Substitutions in a minibinder against a dual OB-containing domain protein

The target is a dual OB-containing domain protein from Enterobacterales, or possibly one domain of it: MNTDVIILSRTKMSGDKICVGGLDLNSGKMLRLLDNRASALTSAYPYSIGETYSIEFAERYQVAAPHVEDVAVYDYSLAKSFNKVDLDTIVHKHSGTYNNLSELFSGKLHWQNSKGYALESDPPEFSVQIAKINKILVRNGTDFQEFGSLNPRKVKYVGELDINRLPSRINPGTPIRFSLARPWDKDNNGIKVCYLQLSGVYI

The starting design was this 74-residue minibinder: MRGKAYLRERGRRYEVPVELEPTASGELVFDLEARNLETGARLRRVERAPATDDEGEILHLDVRLARRLLAEMP

A model of the two together, with the target as the first chain:
Amino acid sequence: MNTDVIILSRTKMSGDKICVGGLDLNSGKMLRLLDNRASALTSAYPYSIGETYSIEFAERYQVAAPHVEDVAVYDYSLAKSFNKVDLDTIVHKHSGTYNNLSELFSGKLHWQNSKGYALESDPPEFSVQIAKINKILVRNGTDFQEFGSLNPRKVKYVGELDINRLPSRINPGTPIRFSLARPWDKDNNGIKVCYLQLSGVYI
Amino acid sequence: MRGKAYLRERGRRYEVPVELEPTASGELVFDLEARNLETGARLRRVERAPATDDEGEILHLDVRLARRLLAEMP
């Protein structure tokens, strides 16, 4: 049995780099696919959402929560072209249900200016989850936000499709891939945080 | 430090847990245990390599040592 990974997300990072997420169909683990030296991939990599790749990989020796999903990929080949049924089956099987965005990542998110993040000093044990939110999430610019809340929480959309090609509302029961960005000192105050991102919507 | 590689060799699949320890001399000690996932066959080896702190170089050495060990397995 080969280790096969179905691709769940492909997001642009700074420069020519991309972040690719998938699920190992044999272990059920979420993976973040890196190159053979455990570095970020370039946009030249062929991984596409809903495709399945057969991979050879190694776990990293030094992994820090929350980014525990990183693997160094030594070989890859397309095992199965895009398959909607496979994608839907996987994202529904591996989703949890939550009342609102503050329950994500074991409740370890902090909220400032309606944006969520995790602290390096008190991280959750994972950086990726698929979740169904029991609130409507409404598109607002580059964000989705909780509908009908007095203090709506927002999450930046970083998925592959242009946000304007998604529905303007994401209904409860829709599987959504949430992720934590790499630690970043956005405010240049010496404190790095992992911002909450919405990296996939599976309709 | 503990890691694991999932490799194919001669059309067969192997899992190779690795325990990595630096020594006082700066050398790296790799304790590898290869397992054929189809048959359950195992082979263990301890290897030494020059020091480095570059994780990418360590992963390259790890995989290289693992493939050498796999070449000795059915």

The site centered on the target strand around Glu56, Phe57 and Ala58 and the following loop, Glu59 to Gln62. The binder's first strand paired with the backbone there, while residues from its first two strands and its helix gathered around target Tyr61. The helix also reached target Arg37 and Tyr74. All structures, and all verdicts on whether binding rose or fell, were computed rather than measured. Each mutant was made from the best design so far, which I'll call the template.

The first mutant combined Gly3 to Met with Arg13 to Asn. Binder Gly3, in the first strand, had grazed target Glu59 and Tyr61, while Arg13, in the second, lay against target Met1 and Asn2 and hydrogen bonded to the former's backbone. Modeling suggested that, upon these substitutions, the binder lost affinity. No reliable pose emerged, and neither change could be singled out.

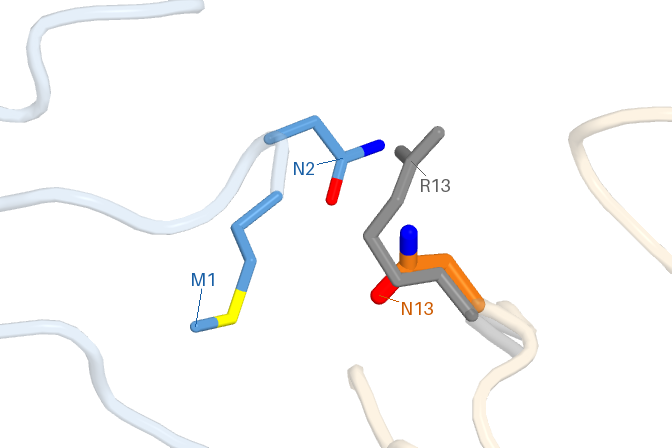
Arg13 to Asn beside target Met1 and Asn2, with the old side chain gray, the new one orange and target residues blue. Each close-up shows one of several predicted models, with close polar atoms joined by dashes; some don't hold up in repeat predictions, and the text doesn't count them.

Gly56 to Asp altered a binder helix residue whose backbone hydrogen bonded to target Arg37. With this substitution, the binder may well have bound less avidly, by the prediction. An acid near arginine sounds attractive, and without a dependable pose the loss went unexplained.

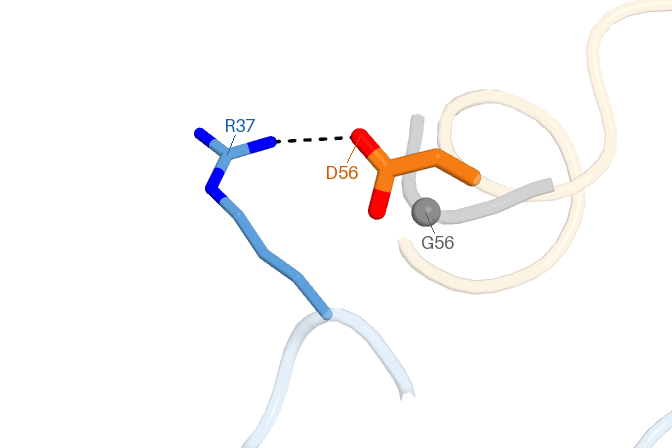
Gly56 to Asp near target Arg37.

Val18 to Phe enlarged a second-strand residue resting on target Tyr61. I'd call it a heavy loser for predicted binding. The complex was uncertain, but the ring may have crowded the space that the tyrosine occupied.

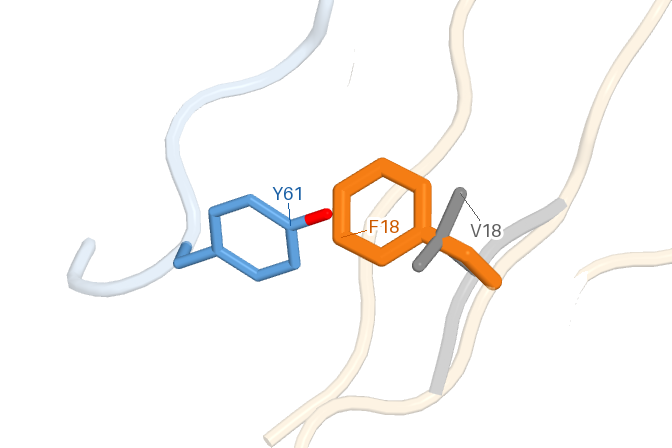
Val18 to Phe, overlaid on the template's pose, with target Tyr61.

Arg67 to Asp reversed a charge on the binder helix that had formed a salt bridge with target Glu56. Modeling suggested that the binder lost much of its affinity. It could not be placed convincingly, though trading an ion pair for two neighboring acids seemed a likely cause.

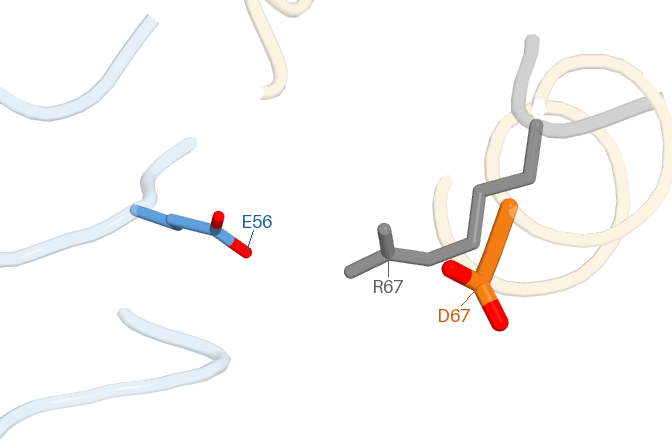
Arg67 to Asp with target Glu56.

Arg2 to Glu came with Tyr6 to Ile, both in the first strand. Binder Arg2 had only brushed target Arg60 and Tyr61, whereas Tyr6 lay against target Phe57 and paired with its backbone. The computed result was that this mutant may well have bound far less avidly. Its position was unresolved; losing the aromatic ring or reversing the charge could each have mattered.

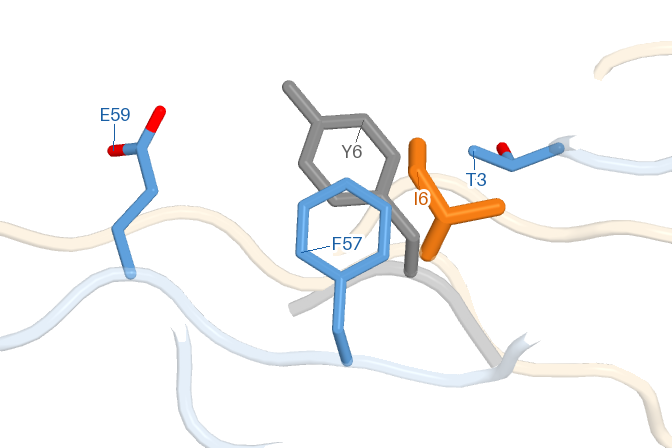
Tyr6 to Ile, overlaid on the template's pose, with target Thr3, Phe57 and Glu59.

Leu7 to Asn changed a first-strand residue in marginal contact with target Glu56. I'd call it a loser for modeled binding. No clear pose resulted, but asparagine favors strands less than leucine and may have unsettled the binder's pairing edge.

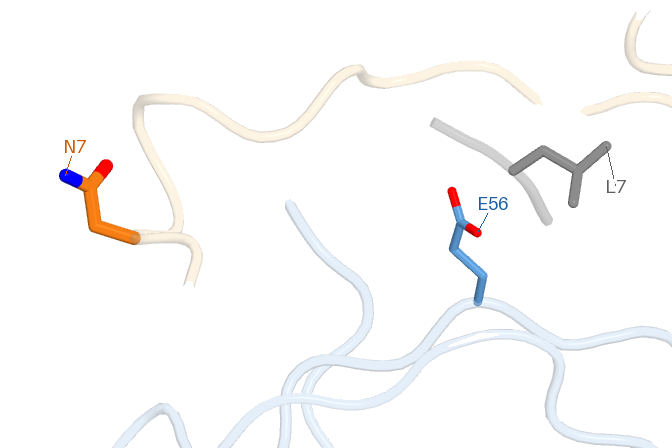
Leu7 to Asn, overlaid on the template's pose, with target Glu56.

Glu55 to Lys replaced a helix residue that leaned on target Arg60 and formed a salt bridge with it. Modeling suggested that affinity fell. The geometry was doubtful, so repulsion between lysine and arginine is only my inference.

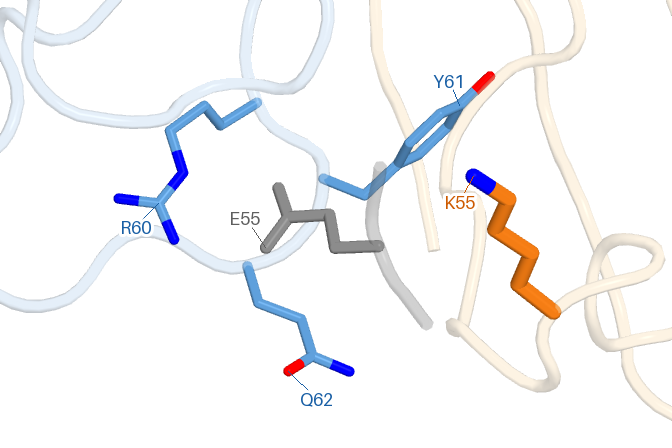
Glu55 to Lys, overlaid on the template's pose, with target Arg60, Tyr61 and Gln62.

Tyr6 to Arg was paired with Glu57 to Tyr. Binder Tyr6 had rested on target Phe57, and Glu57, on the binder helix, had skimmed target Arg37. With both, the binder may well have bound less avidly, going by the model. No trustworthy arrangement showed why, although a flexible, charged chain might have replaced the ring at position 6 poorly.

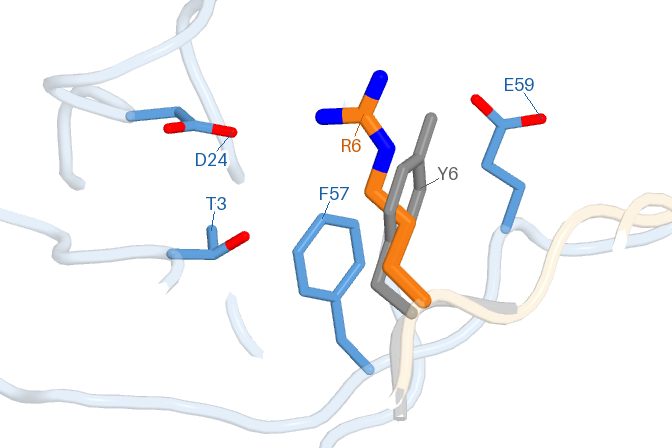
Tyr6 to Arg, overlaid on the template's pose, with target Thr3, Asp24, Phe57 and Glu59.

Tyr6 to Ile, Glu55 to Met and Arg67 to Phe changed the binder's partners for target Phe57, Arg60 and Glu56, respectively. I'd call the trio a big loser for predicted binding. There was no settled pose, and removing the charges behind the salt bridges along with the tyrosine ring left several plausible causes.

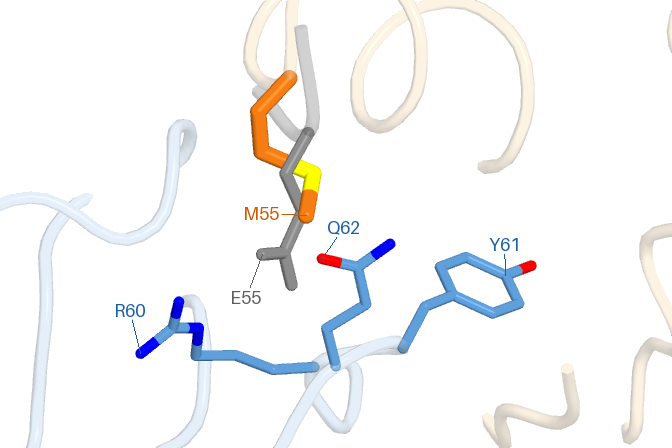
Glu55 to Met, overlaid on the template's pose, with target Arg60, Tyr61 and Gln62.

Another mutant carried Arg13 to Asn, Leu20 to Ser and Val63 to Leu. In the binder's second strand, Arg13 had met target Met1 and Asn2, and Leu20 target Tyr61; on its helix, Val63 touched target Tyr74. Modeling suggested a steep loss of affinity. Placement was unreliable, but the small, polar serine may have contributed by uncovering target Tyr61.

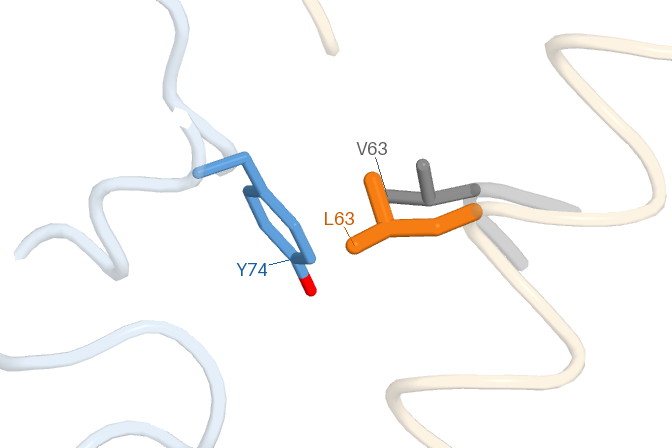
Val63 to Leu, overlaid on the template's pose, with target Tyr74.

Gly3 to Asn, still on the starting design, added a side chain where the binder scarcely reached target Glu59 and Tyr61. With it, the binder may well have bound far more avidly, the prediction said, and this became the template. Asn3 nestled against both residues, hydrogen bonding to Tyr61 and the Glu59 backbone. Elsewhere, binder Lys4 gained a backbone hydrogen bond to target Glu59 and binder Glu57 a salt bridge to target Arg37, while binder Glu55 lost its packing against target Arg60. The short amide probably suited the loop's exposed polar groups.

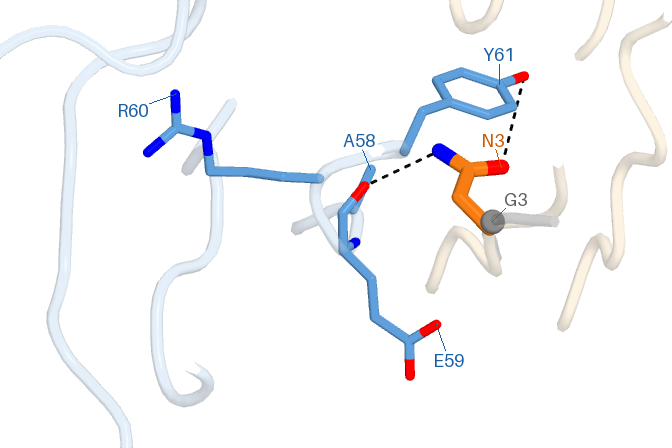
Gly3 to Asn with target Ala58, Glu59, Arg60 and Tyr61.

Glu57 to Asp and His60 to Arg changed binder helix residues facing target Arg37, the first salt bridged to it and the second hardly in contact. I'd call the pair a winner for predicted binding, and both were carried forward. Asp57 kept the bridge, and binder Arg13 gained packing against target Met1. The binder's new Arg60 put a like charge near target Arg37, so the contacts did not readily explain the gain.

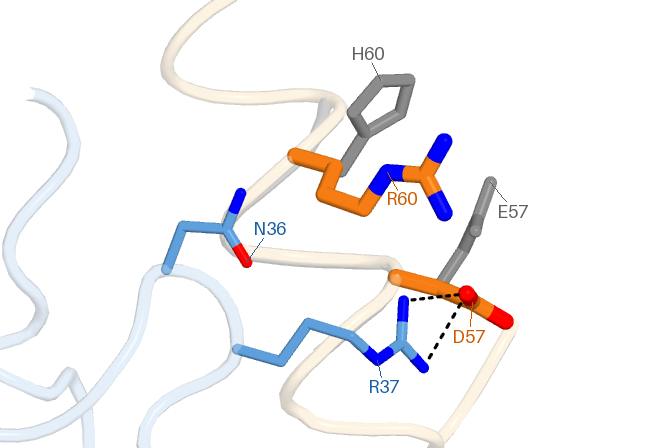
Glu57 to Asp and His60 to Arg with target Asn36 and Arg37.

Met1 to Arg, Tyr6 to Phe and Pro22 to Arg followed. Binder Met1 had covered target Tyr61 and Gln62, Tyr6 paired with target Phe57, and Pro22, in the second strand, had no lasting target contact. Modeling suggested that affinity dropped sharply. Phe6 preserved the tyrosine's contacts and Arg22 made no steady ones, but Arg1 only grazed target Tyr61, and binder Val18 lost its hold there. Thinner packing around that ring may have been responsible.

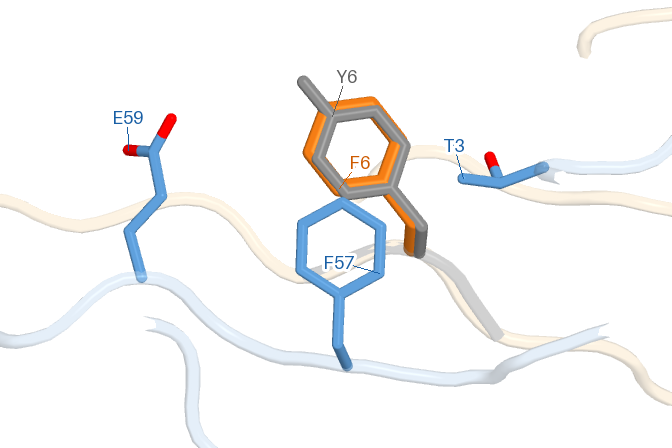
Tyr6 to Phe with target Thr3, Phe57 and Glu59.

Ala5 to Leu, Tyr6 to Phe and Glu9 to His all lay in the binder's first strand. Ala5 had touched target Ala58, Tyr6 target Phe57, and Glu9 nothing consistently. With these, the binder may well have bound more avidly, as computed, and it became the template. Leu5 reached target Tyr74 as well as Ala58, Phe6 added contact with target Glu59, and His9 stayed uninvolved. Binder Asn3 lost its hydrogen bond to target Tyr61 but gained one to the target Arg60 backbone, and binder Leu7 settled against target Glu56. Binder Lys4 gave up its added hydrogen bond, and Val18 its target contact. Broader hydrophobic coverage along the strand plausibly outweighed the losses, though no substitution was isolated.

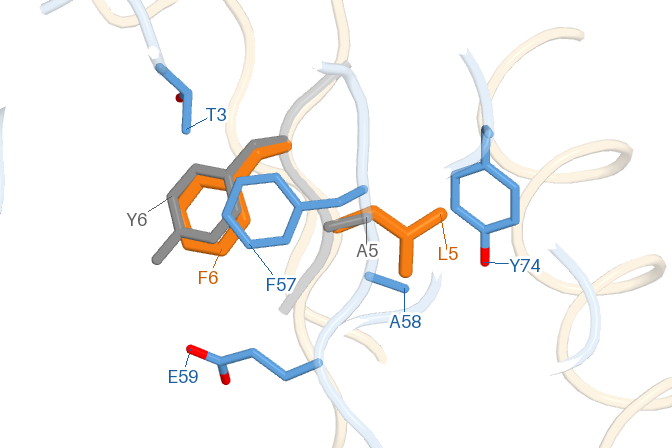
Tyr6 to Phe and Ala5 to Leu with target Phe57, Ala58, Glu59 and Tyr74.

Met1 to Arg was then combined with Ala41 to Val and Glu47 to Asp. Binder Met1 lay on target Tyr61 and Gln62; the other two, in the fourth strand, had no regular target partner. I'd call this set a loser for expected binding. Arg1 held target Tyr61 but not Gln62, which may have cost more than a new salt bridge from binder Arg8 to target Asp4 supplied.

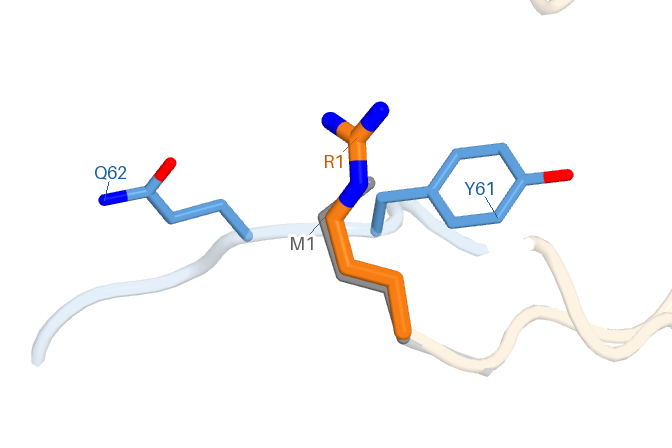
Met1 to Arg with target Tyr61 and Gln62.

Met1 to Arg alone replaced that same methionine over target Tyr61 and Gln62. Modeling suggested that the binder lost affinity. Again only the tyrosine contact survived, so methionine's uncharged chain probably fitted this patch better.

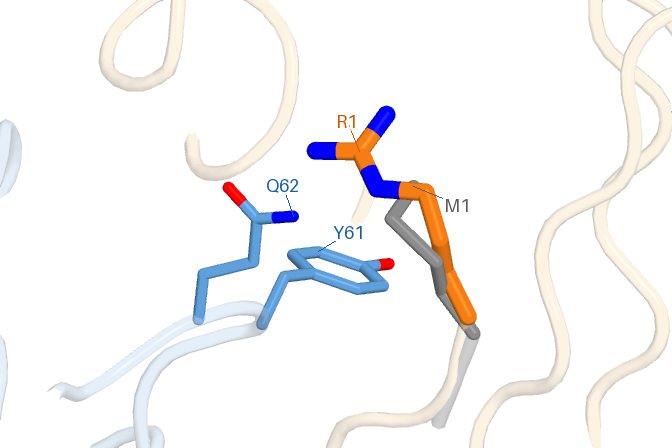
The single Met1 to Arg substitution with target Tyr61 and Gln62.

Leu59 to Arg, Val63 to Arg and Arg67 to Leu reworked the binder helix. In this template, Leu59 touched target Arg37 and Ala38 and made a backbone hydrogen bond to target Tyr74, Val63 rested on that tyrosine, and Arg67 bridged to target Glu56. By the prediction, this mutant may well have bound far less avidly. It had no credible pose, but I suspect both the charges at hydrophobic positions and the missing ion pair.

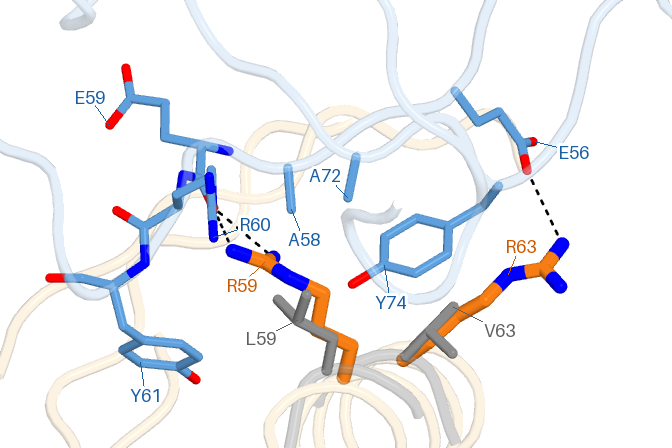
Leu59 to Arg and Val63 to Arg with target residues including Glu56, Tyr61, Ala72 and Tyr74.

Phe6 to Arg replaced the binder ring lying against target Phe57 and Glu59. I'd call it a loser for predicted binding. Arg6 kept the backbone pairing and packing with target Phe57 but left Glu59, which binder Lys4 now leaned on, and binder Leu5 slipped off target Tyr74. The flat ring seemingly seated the strand better.

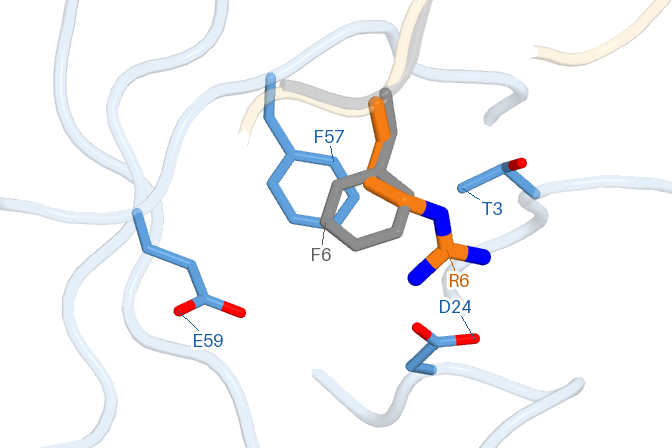
Phe6 to Arg with target Thr3, Asp24, Phe57 and Glu59.

The best design carried Gly3 to Asn, Ala5 to Leu, Tyr6 to Phe, Glu9 to His, Glu57 to Asp and His60 to Arg. It had a confidently modeled interface and was predicted to bind far better than the start: MRNKLFLRHRGRRYEVPVELEPTASGELVFDLEARNLETGARLRRVERAPATDDEGDILRLDVRLARRLLAEMP

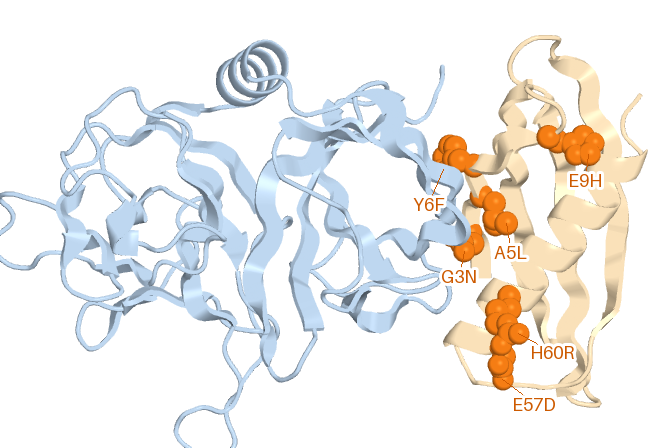
The final complex, with the target pale blue, the binder pale orange and side chains that differ from the start as orange spheres.

The predictions favored a binder strand paired with target Phe57 and Glu59, carrying a short amide at position 3 to hydrogen bond with the target loop, the only gain traced to one substitution. Leucine at 5 and phenylalanine at 6 were favored as part of a set. Around target Tyr61 and Tyr74, the preferred binder kept hydrophobic Met1, Val18, Leu20, Ile58, Leu59 and Val63, with Asp62 hydrogen bonding to target Tyr61. It also matched charges, setting binder Glu55, Asp57 and Arg67 against target Arg60, Arg37 and Glu56, respectively. The predictions argued against reversing the charge at binder position 55 or 67, and against arginine at 1 or 6, asparagine at 7, phenylalanine at 18 and aspartate at 56.